The target is a reactive intermediate/imine deaminase, a member of an enzyme family that clears reactive by-products of amino acid metabolism. The site of interest is a largely helical patch on its surface, and the binder is a nanobody of 116 residues.

Target sequence: MITPVTTDKAPKAIGPYSQAARAENFLFISGQISIDPSTNELQLFSGNATEQAKLVLKNLGAILASEKLTPNHVVKTTIFLKSMNDFAAINDVYANFFGTHKPARATVEVARLPKDVAVEIEAIACYT

Starting nanobody: EVQLVESGGGLVQAGGSLRLSCAASGSISNTFLMGWYRQAPGKQRVVVASIFSSGGTLYSNSVKGRFTISRDNAKNTVYLQMNSLKPEDTAVYYCWLDTYSTPDYWGQGTQVTVSS

Predicted complex (target, then binder):
């Protein structure tokens, strides 16, 4: 059974997707970008990739929390970057968000991201 | 409603140390970040140090290696150990809390003054 997941603490879905979907013991979290969930407005922070990544991880964390999960439940992430030059700054925020927990990860540079953001992160979590 | 109560500010000589504490009232079930901002006279409030619920930390470049942020989850308290203090560290230090459920919470601020 596949169950869509929604919370008002993360950006609203504005297209043909769910904020996350639960299937069996896994939660598949849609890619998060730097949208303020309270206003549903994009926050570019003048192009500051570190500030964008903090909001991205906050949005991902809010979806986890709505399902009574923590960052320790994340098993896989994919980081999409506009520029690999931002990798060190984003990786620093990412590593500290997860602490000692280390999900499986892919990181790639892409030609373009939605709304020209610097970073997007998607995740898969496991209920245990 | 969360209240943040700061303590530990004061006057200290350059090269000295202070430890700031910030206790959150009531139970906080979800937090994204807790930490400290500071505001020097005539300047904007800027981030000093932040700590995730995971224990992971972020520091501004101006304080790395001198300041250490830590968290006691049982007491809902965050600490800022400030070593090797410099006159440019003089500011009002604000405790700050970002939760997933509400906008940011701020303490009233505590003055730190570093004499040369």
């Amino acid at each position: 059974m596949i169950t869509p997941v929604t919370t008002d603490k993360a950006p609203k879905a504005i297209g043909p997707y769910s904020q996350a979907a639960r299937a069996e013991n896994f939660l598949f979290i849609s890619g998060q970008i730097s949208i303020d969930p309270s206003t549903n407005e994009l926050q570019l922070f003048s192009g500051n990739a570190t500030e964008q990544a903090k909001l991205v991880l906050k949005n991902l964390g809010a979806i986890l929390a709505s399902e009574k999960l923590t960052p320790n439940h994340v098993v896989k992430t994919t980081i999409f970057l506009k520029s690999m030059n931002d990798f060190a700054a984003i990786n620093d925020v990412y590593a500290n968000f997860f602490g000692t927990h280390k999900p499986a990860r892919a990181t790639v540079e892409v030609a373009r991201l939605p709304k020209d953001v610097a970073v997007e992160i998607e995740a898969i979590a496991c209920y245990t | 409603e969360v209240q943040l109560v700061e303590s530990g500010g004061g006057l200290v000589q350059a090269g000295g140390s202070l430890r700031l504490s910030c206790a959150a009232s009531g139970s906080i079930s979800n937090t994204f970040l807790m930490g400290w901002y500071r505001q020097a006279p005539g300047k904007q409030r800027v981030v000093v140090a932040s700590i995730f619920s995971s224990g992971g930390t972020l520091y501004s470049n101006s304080v790395k290696g001198r300041f250490t942020i830590s968290r006691d989850n049982a007491k809902n308290t965050v600490y800022l150990q400030m070593n090797s203090l410099k006159p440019e560290d003089t500011a009002v230090y604000y405790c700050w809390l970002d939760t997933y459920s509400t906008p940011d919470y701020w303490g009233q601020g505590t003055q730190v003054t570093v004499s040369s």

Residues are numbered sequentially along each chain, not by an antibody scheme. All structures and binding outcomes here are computer predictions, not measurements.

In the starting complex, F32 of the binder's CDR1 loop lies against target K54, L57, K58 and F97. In CDR2, F52 rests on target N96 and F97, while S54 hydrogen-bonds to their backbone. The backbone of binder T57 also bonds to N96, and binder L58 touches target K54 and N96. In CDR3, D98 forms a salt bridge with target K58, and Y100 lies along target K58, G61, A62 and A65. Each round makes one or more replacements in the best design so far, called the working design.

When D98->E is applied in the first round, predicted binding strengthens. Glutamate keeps the packing and salt bridge that aspartate makes with target K58, and binder S101 gains a contact with K9 in a target loop. The extra methylene may let the charges pair at a more comfortable reach, leaving CDR3 room to settle toward K9. E98 is carried forward.

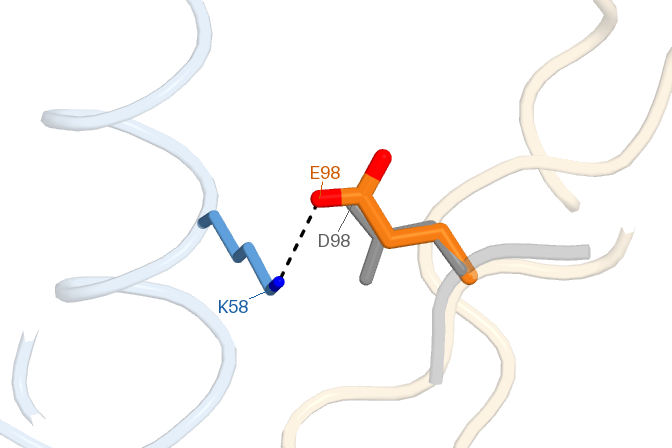
D98->E is shown beside target K58, with the old side chain in gray, the new one in orange and the target in blue. In every panel, a dashed line is a polar contact in that particular model; the discussion ignores those that don't recur across predictions.

Round two concerns T31->I/S101->T, and modelled binding improves. Binder position 31 has no lasting contact with the target before or after. T101 still lies against target K9 and adds a backbone hydrogen bond to it, although binder F32 loses touch with target L57. The branched threonine may steady the loop for that bond, but neither replacement is tested alone, so neither can take the credit. Both enter the working design.

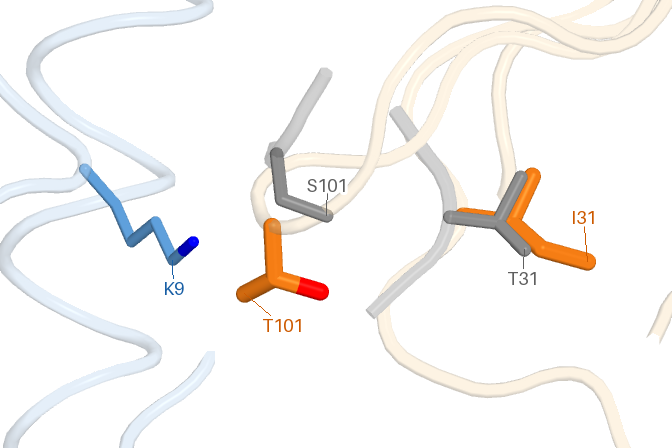
T31->I/S101->T is shown with target K9.

The binder with F32->M/Y100->S is predicted to fall far short of the working design. Beforehand, F32 touches target K58 and F97, and Y100 covers target K58, G61 and A62. Afterward, the nanobody cannot be placed reliably. Trading two broad rings for a flexible chain and a small polar group plausibly removes too much packing surface, though their shares cannot be separated. The pair is discarded.

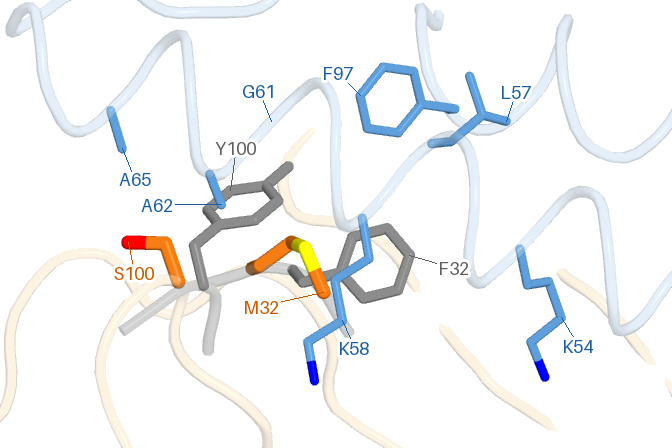
F32->M/Y100->S is laid onto the earlier design's pose, near target residues including K58, G61, A62 and F97.

For S54->Y, the model estimates greatly diminished binding and finds no dependable arrangement of the complex. Serine holds its hydroxyl close to its own main chain, where it bonds to the backbone of target N96 and F97. Tyrosine also has a hydroxyl, but at the far end of a bulky ring, probably too distant to make the same bonds. The binder keeps S54.

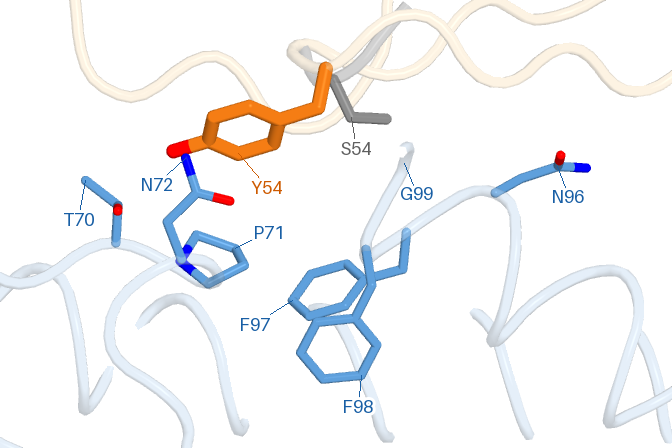
S54->Y is shown among target residues including P71, N96, F97 and G99.

If F52->I is tested, it is expected to come out far behind the working design. The phenylalanine ring sits against target N96 and F97, whereas the isoleucine variant has no well-defined position on the target. Both side chains are hydrophobic, so the likely difference is shape: a short, branched chain cannot offer the same flat face. F52 stays.

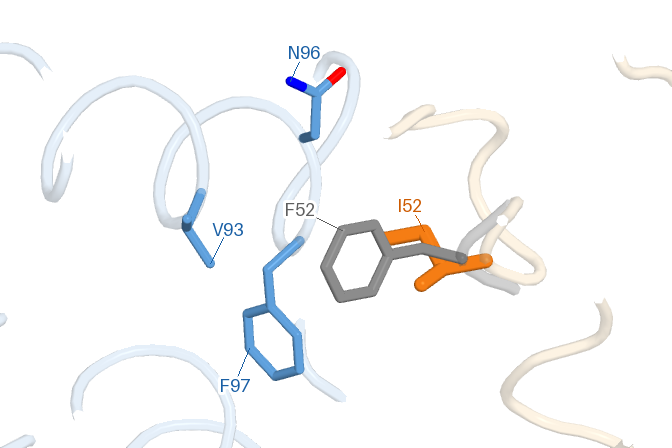
F52->I is overlaid on the earlier design's pose beside target V93, N96 and F97.

Relative to the working design, E98->R is predicted to bind worse. Arginine still lies against target K58, but the salt bridge is gone and like charges now meet. The rest of the interface shifts: binder F32 gains target K54 and L57, and binder L33 gains K54, while binder F52 and S54 let go of target F97 and binder T57 loses its bond to target N96. Charge repulsion may drive this rearrangement, and the new packing apparently does not repay the losses. E98 is retained.

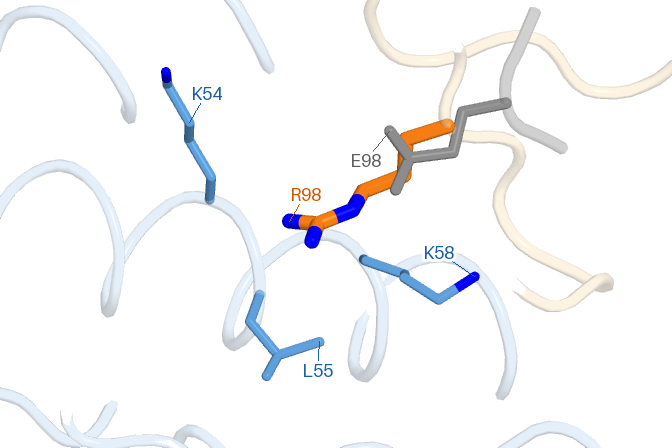
E98->R is shown with target K54, L55 and K58.

When T99->Q is applied, computed binding weakens sharply. Either residue only grazes target K58. Elsewhere, binder F32 gains target K54 and L57, and binder L58 reaches target D92. These contacts do not explain the loss. Threonine may help shape CDR3 between E98 and Y100, and it remains in the working design.

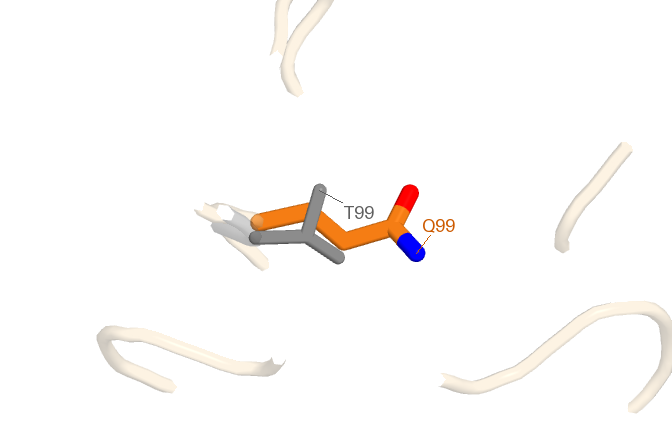
T99->Q is shown with no target residue near enough to be drawn.

The next round examines G56->S/Y100->F, for which predicted binding becomes much worse. In the working design, G56 brushes target N96 and Y100 rests on target K58, G61 and A62; the variant yields no trustworthy complex. One replacement adds a side chain to CDR2 and the other removes a hydroxyl from CDR3. This round alone cannot tell which matters, and neither is adopted.

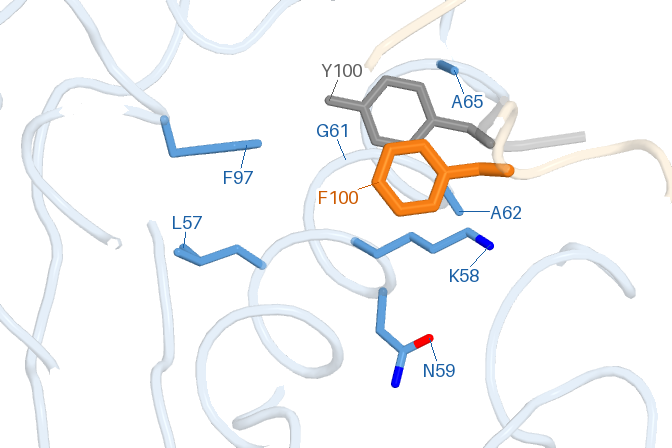
The Y100->F replacement of this pair is laid onto the earlier design's pose, near target residues including K58, G61, A62 and A65.

The binder with Y100->F alone is expected to underperform the working design by a wide margin. Phenylalanine preserves the contacts with target K58, G61 and A62 and adds target F97, so lost packing is no explanation. The tyrosine hydroxyl seems to matter, perhaps for solvation or loop positioning, although no hydrogen bond from it to the target is seen. Its removal could account for the previous round's decline, leaving the effect of G56->S unknown. Y100 is kept.

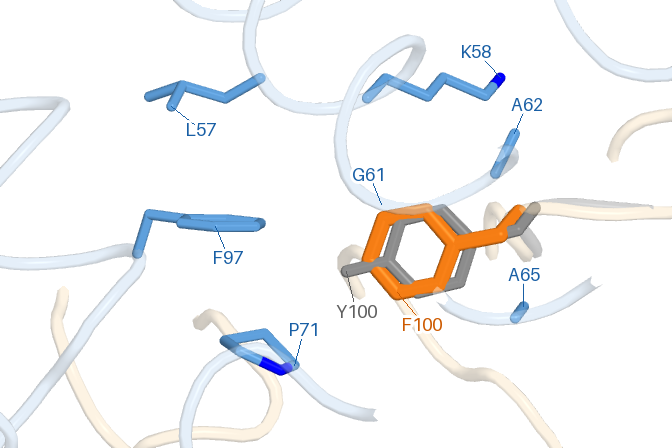
Y100->F is shown with target residues including K58, G61, A62 and F97.

The model estimates that F52->L/L58->I reduces binding severely. F52 normally contacts target N96 and F97, and binder L58 contacts target K54, V93 and N96. With both replaced, the nanobody's placement becomes uncertain. Loss of the ring would agree with the result for F52->I, but the altered branching at binder position 58 may also contribute. The working design is unchanged.

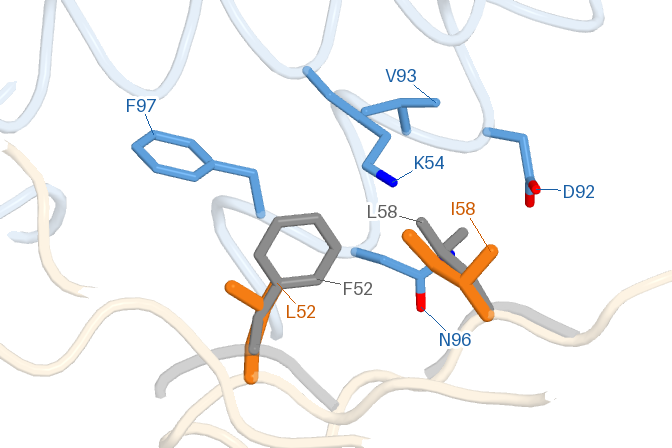
F52->L/L58->I is superposed on the earlier design's pose with target K54, D92, V93, N96 and F97.

If G56->R is tested, its predicted binding lands far below that of the working design. Glycine makes only glancing contact with target N96, and no convincing complex emerges with arginine. There may be too little room for a long, charged side chain, or CDR2 may need backbone angles that glycine adopts most easily. G56 stays.

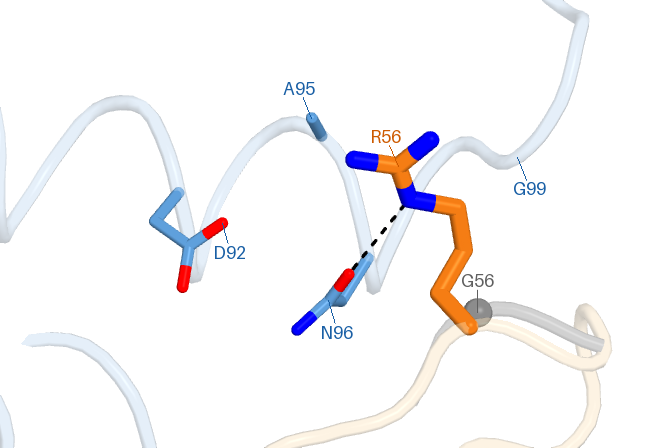
G56->R is shown near target D92, A95, N96 and G99.

Compared with the working design, F52->Y binds much worse in the model. The ring still meets target N96 and F97, and binder Y100 gains a contact with F97, so the contacts offer no clear cause. One possibility is that the added hydroxyl must shed water without finding a hydrogen-bond partner. An aromatic ring alone appears insufficient, and the replacement is set aside.

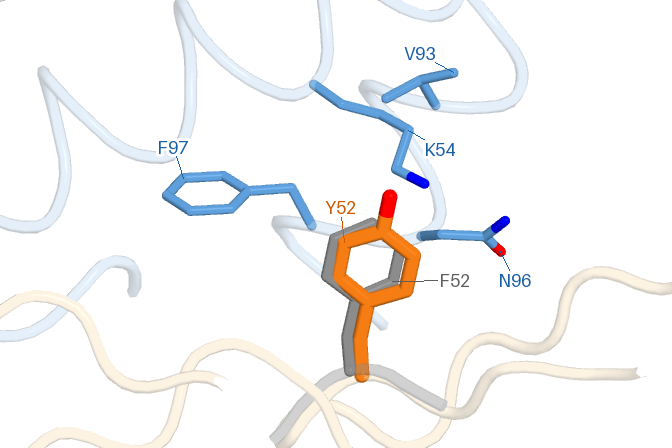
F52->Y is shown with target K54, V93, N96 and F97.

When F52->L/S54->N is applied, the hold on the target is expected to weaken greatly, and the bound geometry is left unresolved. Both original residues engage target N96 and F97, one through packing and the other through hydrogen bonds to the backbone. Leucine lacks the ring, and asparagine carries its polar group farther out than serine does. Either could disturb this patch, and neither is carried forward.

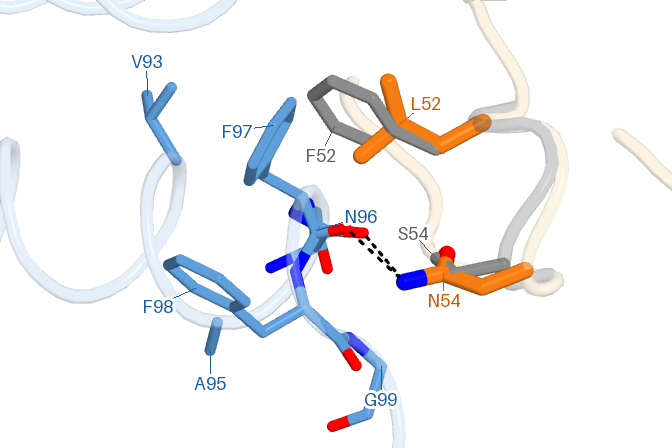
F52->L/S54->N is shown among target residues including V93, N96, F97 and G99.

The next replacement is S53->G, and predicted binding improves. Neither serine nor glycine makes sustained contact with the target here, and the only gain is between binder F32 and target K54. The benefit is therefore probably indirect. Position 53 lies between binder F52 and S54, where a more permissive backbone may let both neighbors meet the target with less strain. G53 joins the working design.

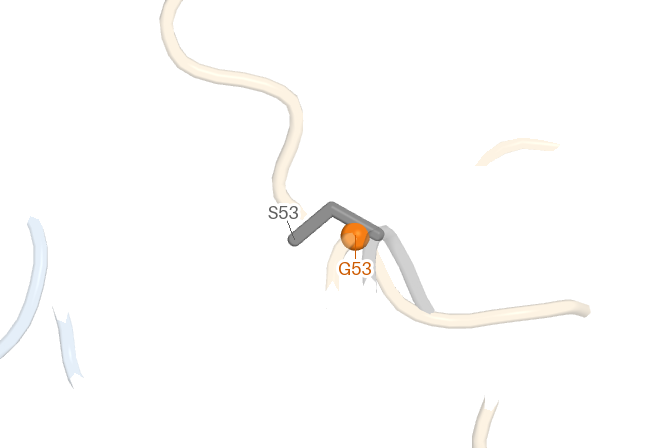
S53->G is shown with no target residue within drawing distance.

The binder with Y100->R is predicted to trail this updated working design by a long way. Tyrosine now spans target K58, G61, A62, A65 and F97, while the arginine variant has no reliable docking position. Small glycine and alanine residues leave a shallow surface on a helix, well suited to a ring. Arginine probably covers it less well and brings positive charge near K58. Y100 remains.

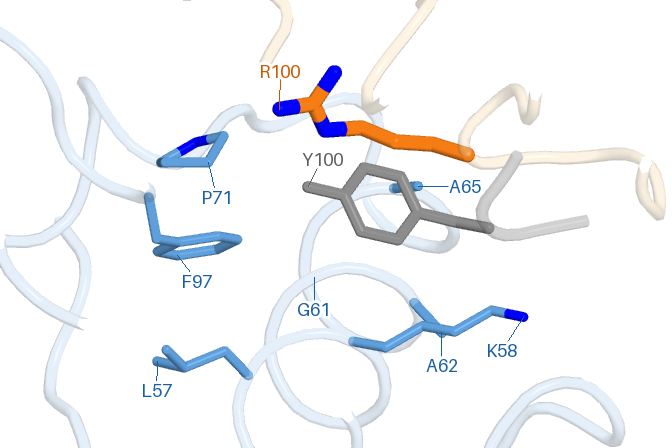
Y100->R is laid onto the earlier design's pose, with target residues including K58, G61, A62, A65 and F97.

For Y100->T, the model estimates a large drop in binding and cannot settle on a complex. Threonine has a hydroxyl and adds no charge, but it is probably too short to cover the tyrosine's footprint from target K58 to A65 and across to F97. Together with Y100->F, this suggests that neither a hydroxyl nor a ring suffices alone. The variant is dropped.

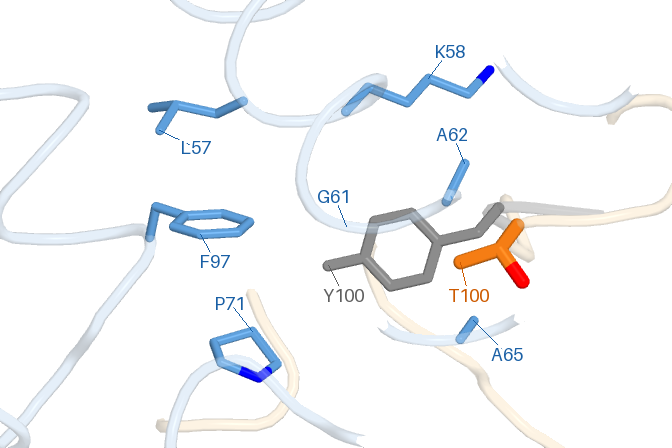
Y100->T is overlaid on the earlier design's pose, near target residues including K58, G61, A65 and F97.

If F52->M is tested, it is expected to finish far behind the working design. Methionine does reach target N96 and F97, but binder S54 loses its hydrogen bond to the F97 backbone, and binder T101 loses its packing against target K9. A flexible chain may touch the same residues as a rigid ring without bracing the surrounding interface as well. F52 is retained.

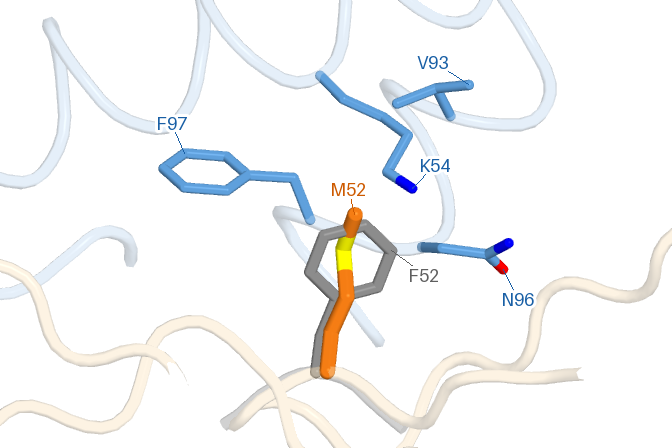
F52->M is shown beside target K54, V93, N96 and F97.

Relative to the working design, N30->D is predicted to bind much more weakly. This CDR1 asparagine only skims target A65, yet the aspartate variant cannot be positioned with any certainty. So slight a contact does not explain the result. The new charge may be costly beside a nonpolar surface, or it may alter the loop's conformation. N30 is kept.

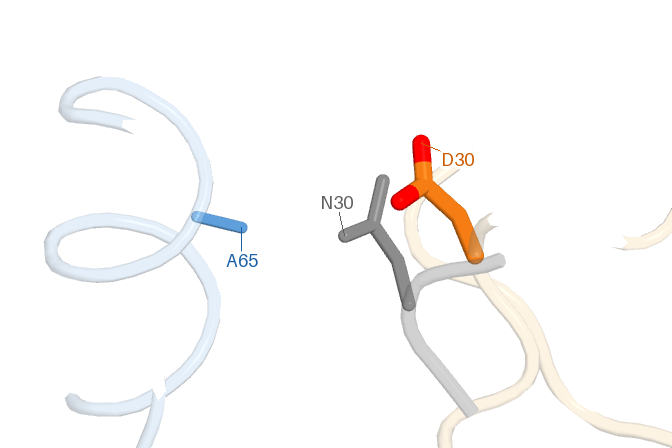
N30->D is laid onto the earlier design's pose beside target A65.

The best design overall carries T31->I/S53->G/D98->E/S101->T. It is predicted to bind far better than the starting nanobody, and its interface is modelled with confidence.

Final nanobody: EVQLVESGGGLVQAGGSLRLSCAASGSISNIFLMGWYRQAPGKQRVVVASIFGSGGTLYSNSVKGRFTISRDNAKNTVYLQMNSLKPEDTAVYYCWLETYTTPDYWGQGTQVTVSS

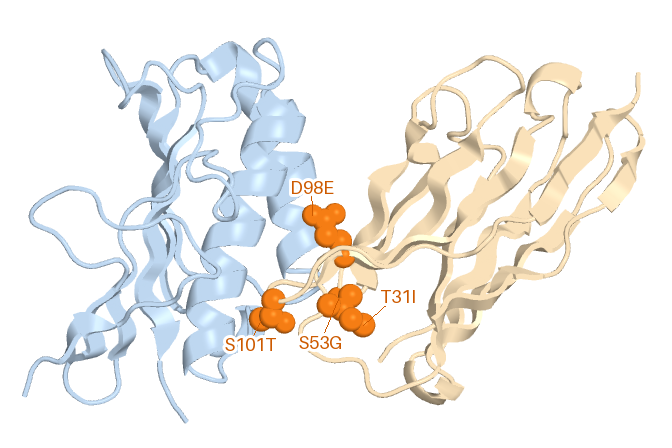
The whole final complex is shown with the target in pale blue, the binder in pale orange and the side chains that differ from the start as orange spheres.

Against this target, the predictions favor a binder that fits two neighboring patches closely. At target N96 and F97, they favor phenylalanine at binder position 52 and a small hydrogen-bonding serine at 54, supported by the backbone of T57 and the side chain of L58, with glycines at 53 and 56. Along the target helix from K54 to A65, they favor an acid at binder position 98, preferably glutamate, to pair with K58, and tyrosine at 100 to cover G61, A62 and A65. Binder F32 bridges the two patches. At the edge, binder T101 reaches target K9, though its benefit is seen only together with I31.

The predictions disfavor positive charge facing target K58, bulky side chains at binder positions 54 and 56, and every tested substitute for F52 or Y100, even those differing by a single hydroxyl. They also favor keeping binder N30 and T99, which hardly meet the target. The predicted gains come from modest replacements that preserve the aromatic packing and salt bridge while adjusting the reach of a side chain or the loops around those contacts.